# A minibinder against the strands and helix of a HicB family protein

The binder covered a surface made of a few strands, a short loop and one face of a helix. Strands and helix each offered a tryptophan among other nonpolar side chains, with charged residues, mostly glutamates, around them. The target was a predicted nuclease of the RNase H fold, HicB family, from unclassified Candidatus Kentron, and the sequence used may be a single domain of it.

Target sequence: MKLKILFHQAEEGGFWAEIPGLPGCISEGDDFDETLANIREAAEGWIAVATDRALSREKSSEKAQVAEIEL

Starting minibinder, 92 residues: SNLEEMKKILEKIKGKEDYAEEIKELKKVFKKIEKEEKKKGKSKEEILLKFILEVNRIFPNWSEEQAWSLAQFLSGDRKLGEEILKLFKEAQ

Folding the sequences together gives this model.
Amino acid sequence: MKLKILFHQAEEGGFWAEIPGLPGCISEGDDFDETLANIREAAEGWIAVATDRALSREKSSEKAQVAEIEL
Amino acid sequence: SNLEEMKKILEKIKGKEDYAEEIKELKKVFKKIEKEEKKKGKSKEEILLKFILEVNRIFPNWSEEQAWSLAQFLSGDRKLGEEILKLFKEAQ
């Protein structure tokens, strides 16, 4: 799966990126490749935390089962 | 003061769906606090946890993923961000 990001040049030099639809998911870096690697890591963490939070609210003891997919 | 700067930035975030520039402003305030607190012998972990808790106290509607993202962005360290999130949850 591909996520679209917004990529920006910083006024102070360097770069930063954000993901529309993932509030607070941003990163920065010294060049394009570093910034891309950083935003990917930030997105993976954001999604993992949001998923864990949602699973905690469902309380697995109610016979809902957790399964995994790879995207 | 640093606290007053934090409140101004967080007020700008209120009600927005896109606040990436405000998060960058928060990082500048965090770096000032980090310099001051490290002179007092505080660890980066202590400084970051206190900062995240203060952000949540001022603006309590943040999600866990937003708190994690801020901690990770400020620290640049995924494992530290995860540890801070864990401590943040325990302090609730």
């Amino acid at each position: 799966m591909k996520l679209k990001i917004l990529f920006h040049q910083a006024e102070e030099g360097g770069f930063w990126a954000e993901i529309p639809g993932l509030p607070g998911c941003i990163s920065e870096g010294d060049d394009f490749d570093e910034t891309l690697a950083n935003i990917r890591e930030a997105a993976e963490g954001w999604i993992a935390v949001a998923t864990d939070r949602a699973l905690s609210r469902e309380k697995s003891s109610e016979k809902a089962q957790v399964a995994e997919i790879e995207l | 003061s640093n606290l007053e700067e934090m409140k101004k930035i967080l007020e700008k975030i209120k009600g927005k769906e896109d606040y990436a520039e405000e998060i960058k402003e928060l990082k500048k305030v965090f770096k000032k606090i980090e310099k001051e607190e490290k002179k007092k012998g505080k660890s980066k972990e202590e400084i970051l946890l206190k900062f995240i808790l203060e952000v949540n106290r001022i603006f309590p509607n943040w999600s866990e993923e937003q708190a994690w993202s801020l901690a990770q962005f400020l620290s640049g360290d995924r494992k530290l961000g995860e540890e801070i999130l864990k401590l943040f949850k325990e302090a609730q």

Every structure and binding outcome here came from a prediction model, and none was measured. Each round altered the best design so far, which I call the baseline, and was compared with it.

## The face of binder helix 4

Round 1 made the change S69N in helix 4, where the binder's Ser69 only grazed the target's Gly24, Cys25 and Trp46. Introducing it decreased the predicted affinity. The variant could not be placed reliably on the target, so there were no new contacts to inspect. My guess was that this spot, between the target's loop and helix, had little room for anything larger than serine.

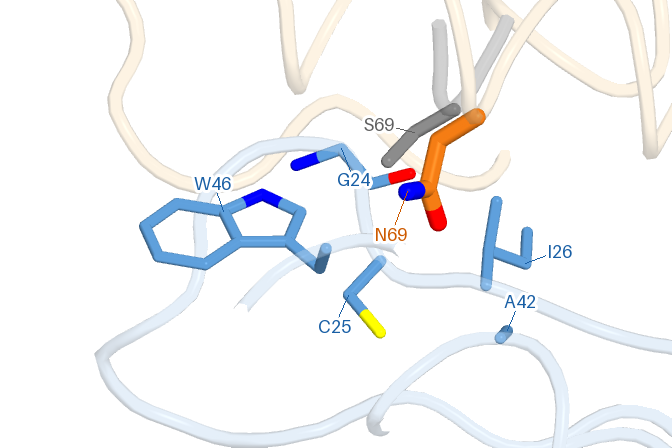
S69N beside target Gly24, Cys25 and Trp46, with the old side chain in gray, the new one in orange and the target's residues in blue. Each close-up shows one of several predicted models, with close polar atoms joined by dashes; the discussion ignores those that don't recur across predictions.

Round 2 combined Y19F+E65I+Q66R+F73V. The binder's Tyr19, in a loop, lay against target Pro23 and Gly24 and hydrogen-bonded to the Gly24 backbone. In helix 4, Glu65 rested on target Trp46, Val49 and Ala50 and formed a salt bridge with Arg53, Gln66 touched Pro23, and Phe73 covered the strand from Ile26 to Glu28. I'd call the set a heavy loser for predicted binding. No dependable pose emerged, and the blame could not be divided among the changes.

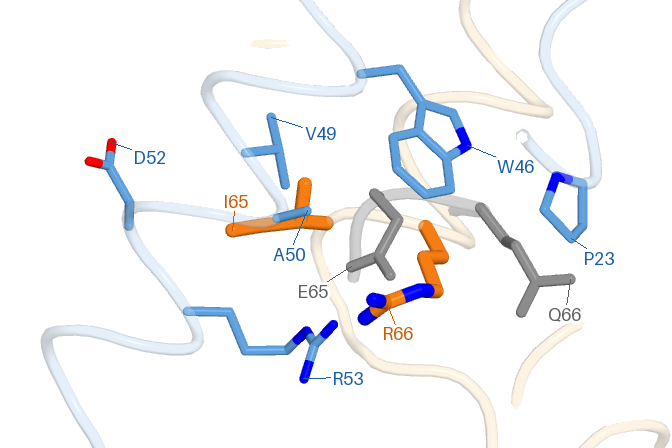
E65I and Q66R, laid onto the earlier design's pose, near target Pro23, Trp46, Val49 and Arg53.

Round 3 tried A20H+W68M+S69M+F73H. Besides revisiting Ser69 and Phe73, it replaced the binder's Ala20, which sat against target Trp16 and Glu18, and its Trp68, which lay across target Ala42, Gly45, Trp46 and Val49. The computed effect was strongly unfavorable for binding, and the placement was again uncertain. Alanine and glycine leave a shallow hollow on a helix that suits a flat indole ring, so losing Trp68 may have mattered, although that change was never tested alone.

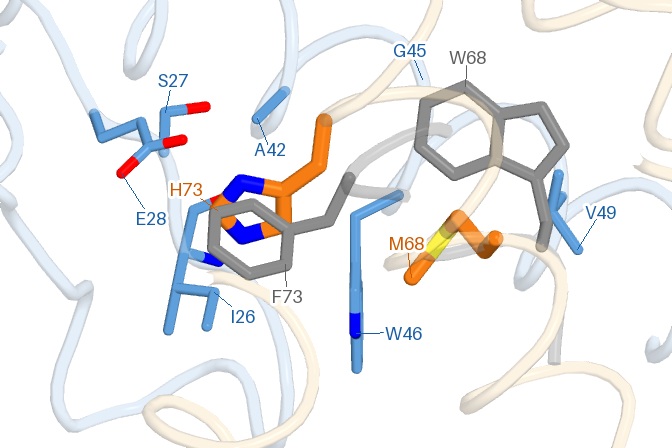
W68M and F73H with target Ile26, Glu28, Ala42, Gly45 and Trp46.

Round 4 took E65I by itself, replacing the binder glutamate that lay on target Trp46, Val49 and Ala50 and paired with Arg53. The modelled hold on the target became looser, with no trustworthy pose. Isoleucine can offer nonpolar contact, but it branches near the backbone and has no charge. The site probably favored a slender stem ending in a carboxylate.

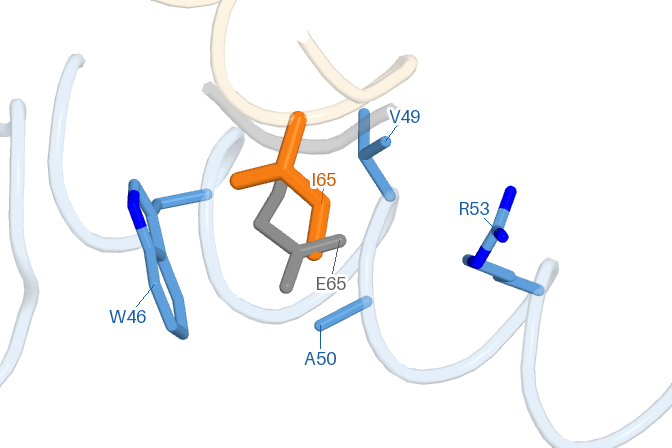
E65I against target Trp46, Val49, Ala50 and Arg53.

Round 5 tested F73W, enlarging the binder ring that covered target Ile26, Ser27 and Glu28. The result for predicted binding was a large loss relative to the baseline, which was still the starting design. The variant had no well-defined position on the target. I suspected that the indole was too bulky for the space the phenyl ring had filled.

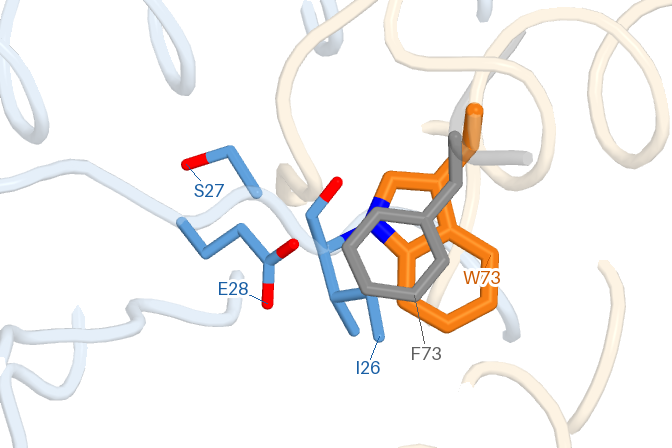
F73W, laid onto the earlier design's pose, over target Ile26, Ser27 and Glu28.

## The target's Gly24 loop and neighboring helix

Round 6 moved to binder helix 2 with I23Q, where the isoleucine leaned on target Ile26. For binding to the target, the change was predicted to be beneficial, and it entered the baseline. Gln23 still touched Ile26, and it also reached target Gly24 and hydrogen-bonded to its backbone. That bond plausibly outweighed the contacts lost nearby, between binder Ala20 and target Glu18 and between binder Glu21 and target Trp16. An exposed backbone can reward a polar side chain even beside a hydrophobic patch.

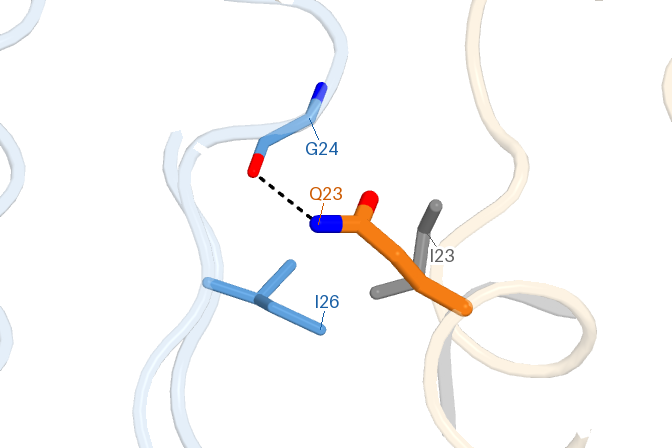
I23Q next to target Gly24 and Ile26.

Round 7 tried E65Y, putting an aromatic ring where the binder's glutamate crossed target Trp46, Val49 and Ala50 to meet Arg53. Introducing it sharply decreased the predicted affinity and left no reliable pose. Tyrosine, like isoleucine, gave up the salt bridge, and its greater bulk may explain why it fared worse.

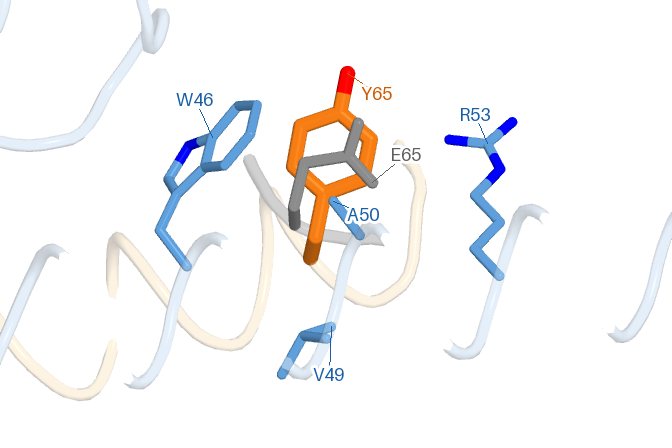
E65Y with target Trp46, Val49, Ala50 and Arg53.

## The charged rim

Round 8 made D18N in a binder loop, where Asp18 sat close to the like charge of target Glu18. I'd call it neutral for predicted binding, and it was not kept. Asn18 only brushed Glu18, while binder Ala20 regained its contact with that residue. The repulsion had apparently cost little, perhaps because water screened it.

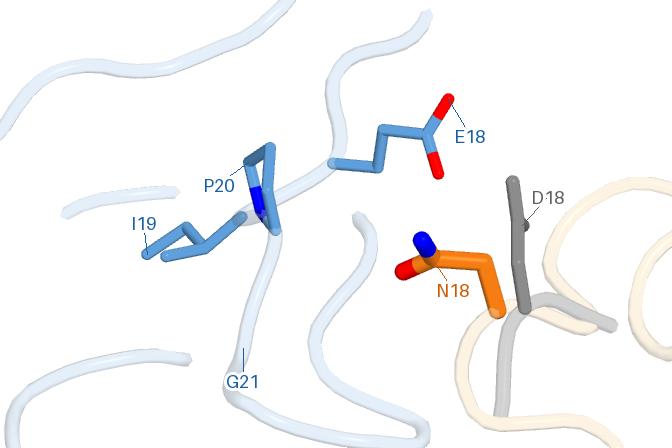
D18N near target Glu18, Ile19, Pro20 and Gly21.

Round 9 reversed a charge in binder helix 5 with R78D. Arg78 had made only glancing contact with target Glu41 and Gly45. The predicted effect was strongly unfavorable for binding, and the variant could not be positioned with confidence. The loss of such faint contacts hardly explained this. More likely, the new carboxylate was repelled by target Glu41.

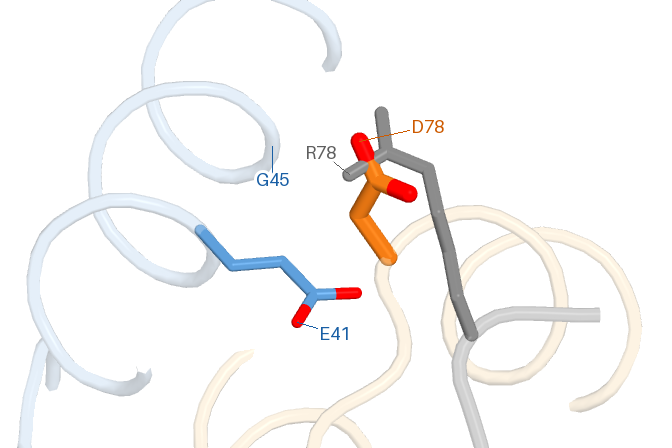
R78D beside target Glu41 and Gly45.

Round 10 reversed a charge the other way with E17K, at a binder loop residue that just skimmed target Pro23. The modelled hold was neither appreciably tighter nor looser, so the baseline kept Glu17. Lys17 skimmed Pro23 in the same way, suggesting that neither charge had much to do there.

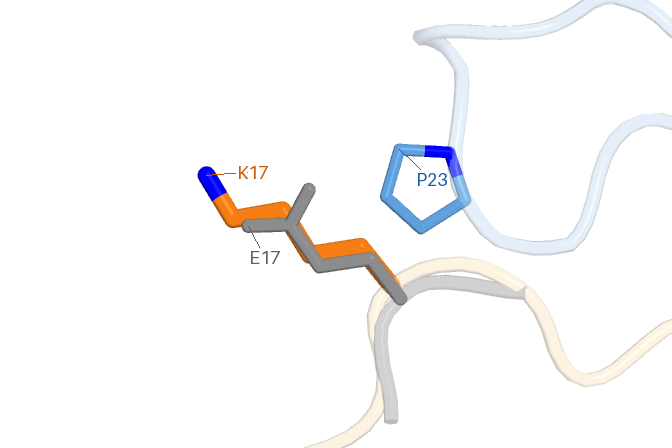
E17K next to target Pro23.

## The Trp16 patch and the wider interface

Round 11 tested E21L in binder helix 2, where Glu21 had only marginal contact with target Trp16. The result for predicted binding was a gain over the baseline, and Leu21 was carried forward with Gln23. The leucine settled against Trp16, a natural pairing of nonpolar surfaces. Binder Ala20 also recovered its contact with target Glu18, and binder Lys24 gained a salt bridge to Glu12 and a contact with Ile26, so better seating of the helix may have contributed.

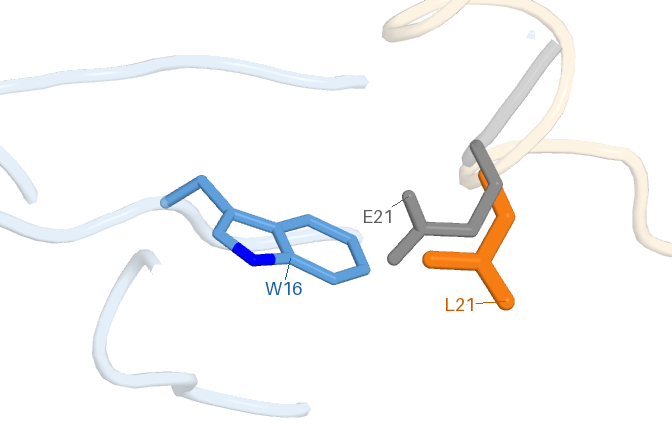
E21L beside target Trp16.

Round 12 combined Y19T+Q23T+E64W+E65Y. The binder's Tyr19 and Gln23 both hydrogen-bonded to the backbone of target Gly24, while its Glu64 leaned on target Arg53 and its Glu65 paired with that arginine. For binding, the set was predicted to be severely detrimental, and no credible pose remained. E65Y had already done comparable harm alone, so the result said little about the others, though threonine was probably too short to reach Gly24 from either position.

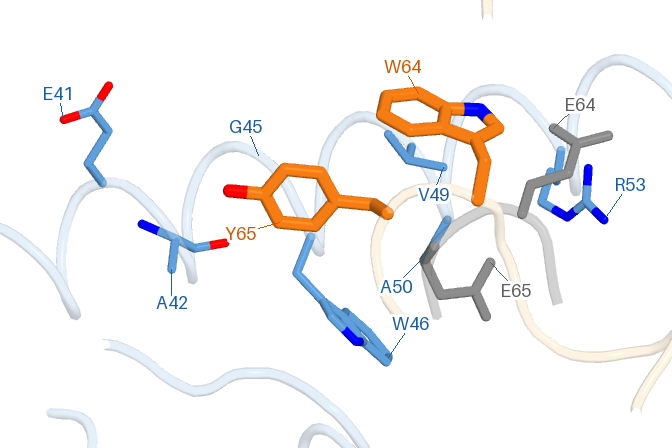
E65Y and E64W with target residues including Trp46, Val49, Ala50 and Arg53.

Round 13 tried D18L+K27M+E64D+F73Y. Binder Asp18 lay near target Glu18, Lys27 formed a salt bridge with target Glu28, Glu64 touched Arg53, and Phe73 covered the Ile26 strand. The computed effect was strongly unfavorable for binding.

Leu18 only grazed target Pro23 and Gly24, and Met27 found no lasting partner. Asp64 still touched Arg53, and Tyr73 lay on Ile26 and Glu28, hydrogen-bonding to the latter. Elsewhere, binder Tyr19 lost its hold on Gly24, and Ala20 traded target Trp16 for Ile26. The new hydrogen bond seemed a poor exchange for the salt bridge and the disturbed packing, but no single change could be blamed.

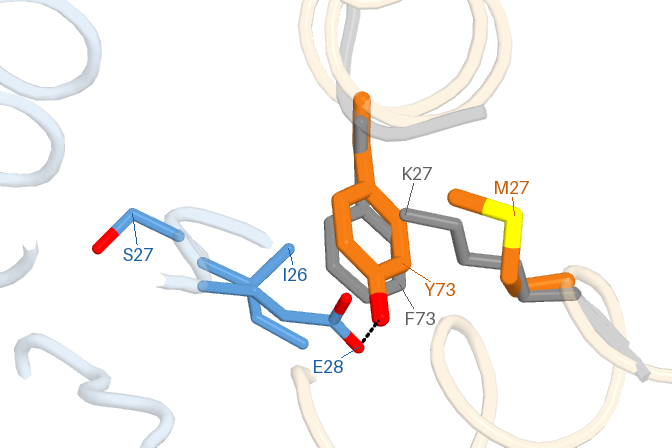
F73Y and K27M with target Ile26, Ser27 and Glu28.

Round 14 made Q23Y, replacing the binder glutamine that touched target Gly24 and Ile26 and bonded to the Gly24 backbone. The modelled hold became looser. Tyr23 kept the packing but not the hydrogen bond, and binder Tyr19 lost its own bond to Gly24, although Ala20 picked up contact with Ile26. Together with the isoleucine comparison, this suggested that glutamine's advantage lay in its well-placed amide.

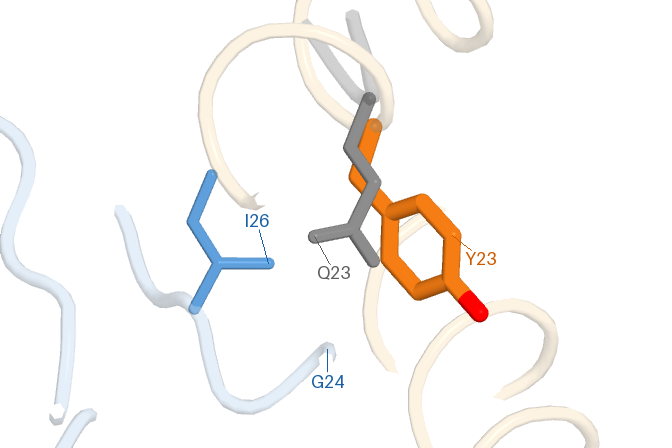
Q23Y next to target Gly24 and Ile26.

Round 15 tested K24Y. The binder's Lys24 lay on target Trp16 and Ile26 and formed salt bridges with Glu12 and Glu28. The result for predicted binding was a large loss relative to the baseline. Tyr24 still touched Trp16 and hydrogen-bonded to Glu12, and binder Lys28 gained a salt bridge to Glu12. These were apparently no substitute for a positive charge seated between the target's glutamates.

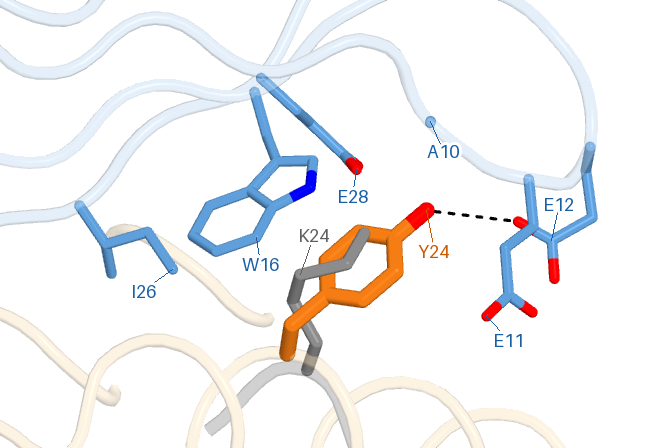
K24Y among target Glu12, Trp16, Ile26 and Glu28.

Round 16 combined L21E+K24R+E64D+R78A. In the baseline, binder Leu21 lay on target Trp16, Lys24 bridged Glu12 and Glu28 while touching Trp16 and Ile26, Glu64 leaned on Arg53, and Arg78 grazed Glu41. For binding to the target, the set was predicted to be beneficial, and it became the baseline.

Arg24 kept the salt bridges and the Trp16 contact, though not the one with Ile26. The restored Glu21 now rested on Trp16, Asp64 stayed on Arg53, and Ala78 sat against Glu41. Arginine's broad guanidinium group may have spanned the glutamates better, and alanine may have let helix 5 approach more closely, but no change was isolated. The tolerance of Ala78 did fit the idea that R78D had suffered from its added negative charge.

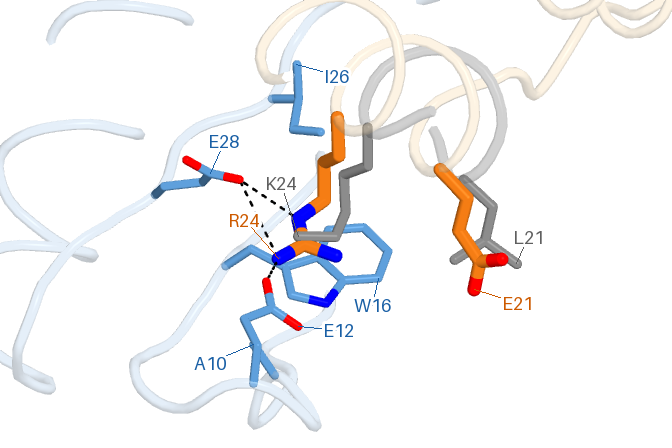
K24R and L21E with target Glu12, Trp16, Ile26 and Glu28.

## The whole interface

The best design was the one from round 16, which differed from the start by I23Q+K24R+E64D+R78A. It ranked far above the starting design in predicted binding, and its interface was modelled with confidence.

Final sequence: SNLEEMKKILEKIKGKEDYAEEQRELKKVFKKIEKEEKKKGKSKEEILLKFILEVNRIFPNWSDEQAWSLAQFLSGDAKLGEEILKLFKEAQ

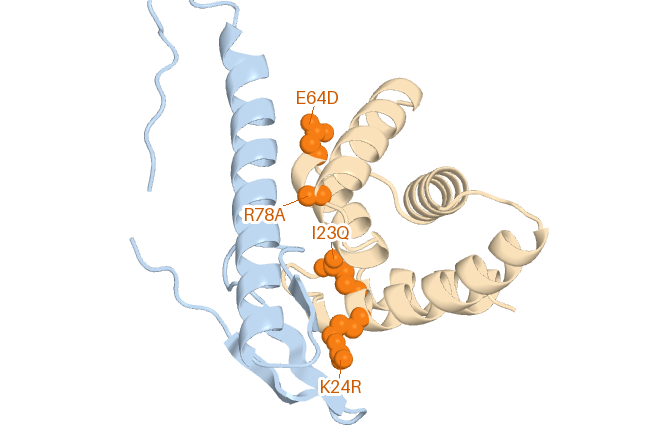
The final complex, with the target in pale blue, the binder in pale orange and the side chains that differ from the start as orange spheres.

Over the target's strands and loop, the predictions favored a long, positive side chain at binder position 24, between target Glu12 and Glu28, and a glutamine at 23 to bond with the Gly24 backbone. At 73 they preferred phenylalanine, lying on the Ile26 strand. Position 21 seemed to need contact with target Trp16: leucine helped as a single change, but glutamate also made that contact in the best design. Binder Tyr19, Ala20 and Lys27 completed this side, though they were only ever changed in groups.

Along the target's helix, the predictions favored Glu65, with its stem on the nonpolar patch and its charge at Arg53. The best design also kept Trp68 over target Ala42 and Gly45 and Leu85 on Val49, and had a small, neutral residue at 78. Charge at binder positions 17 and 18 mattered little. The predictions argued against an acid at 78, a larger residue at 69 or 73, and trading the polar partners at 23, 24 or 65 for aromatic or nonpolar bulk.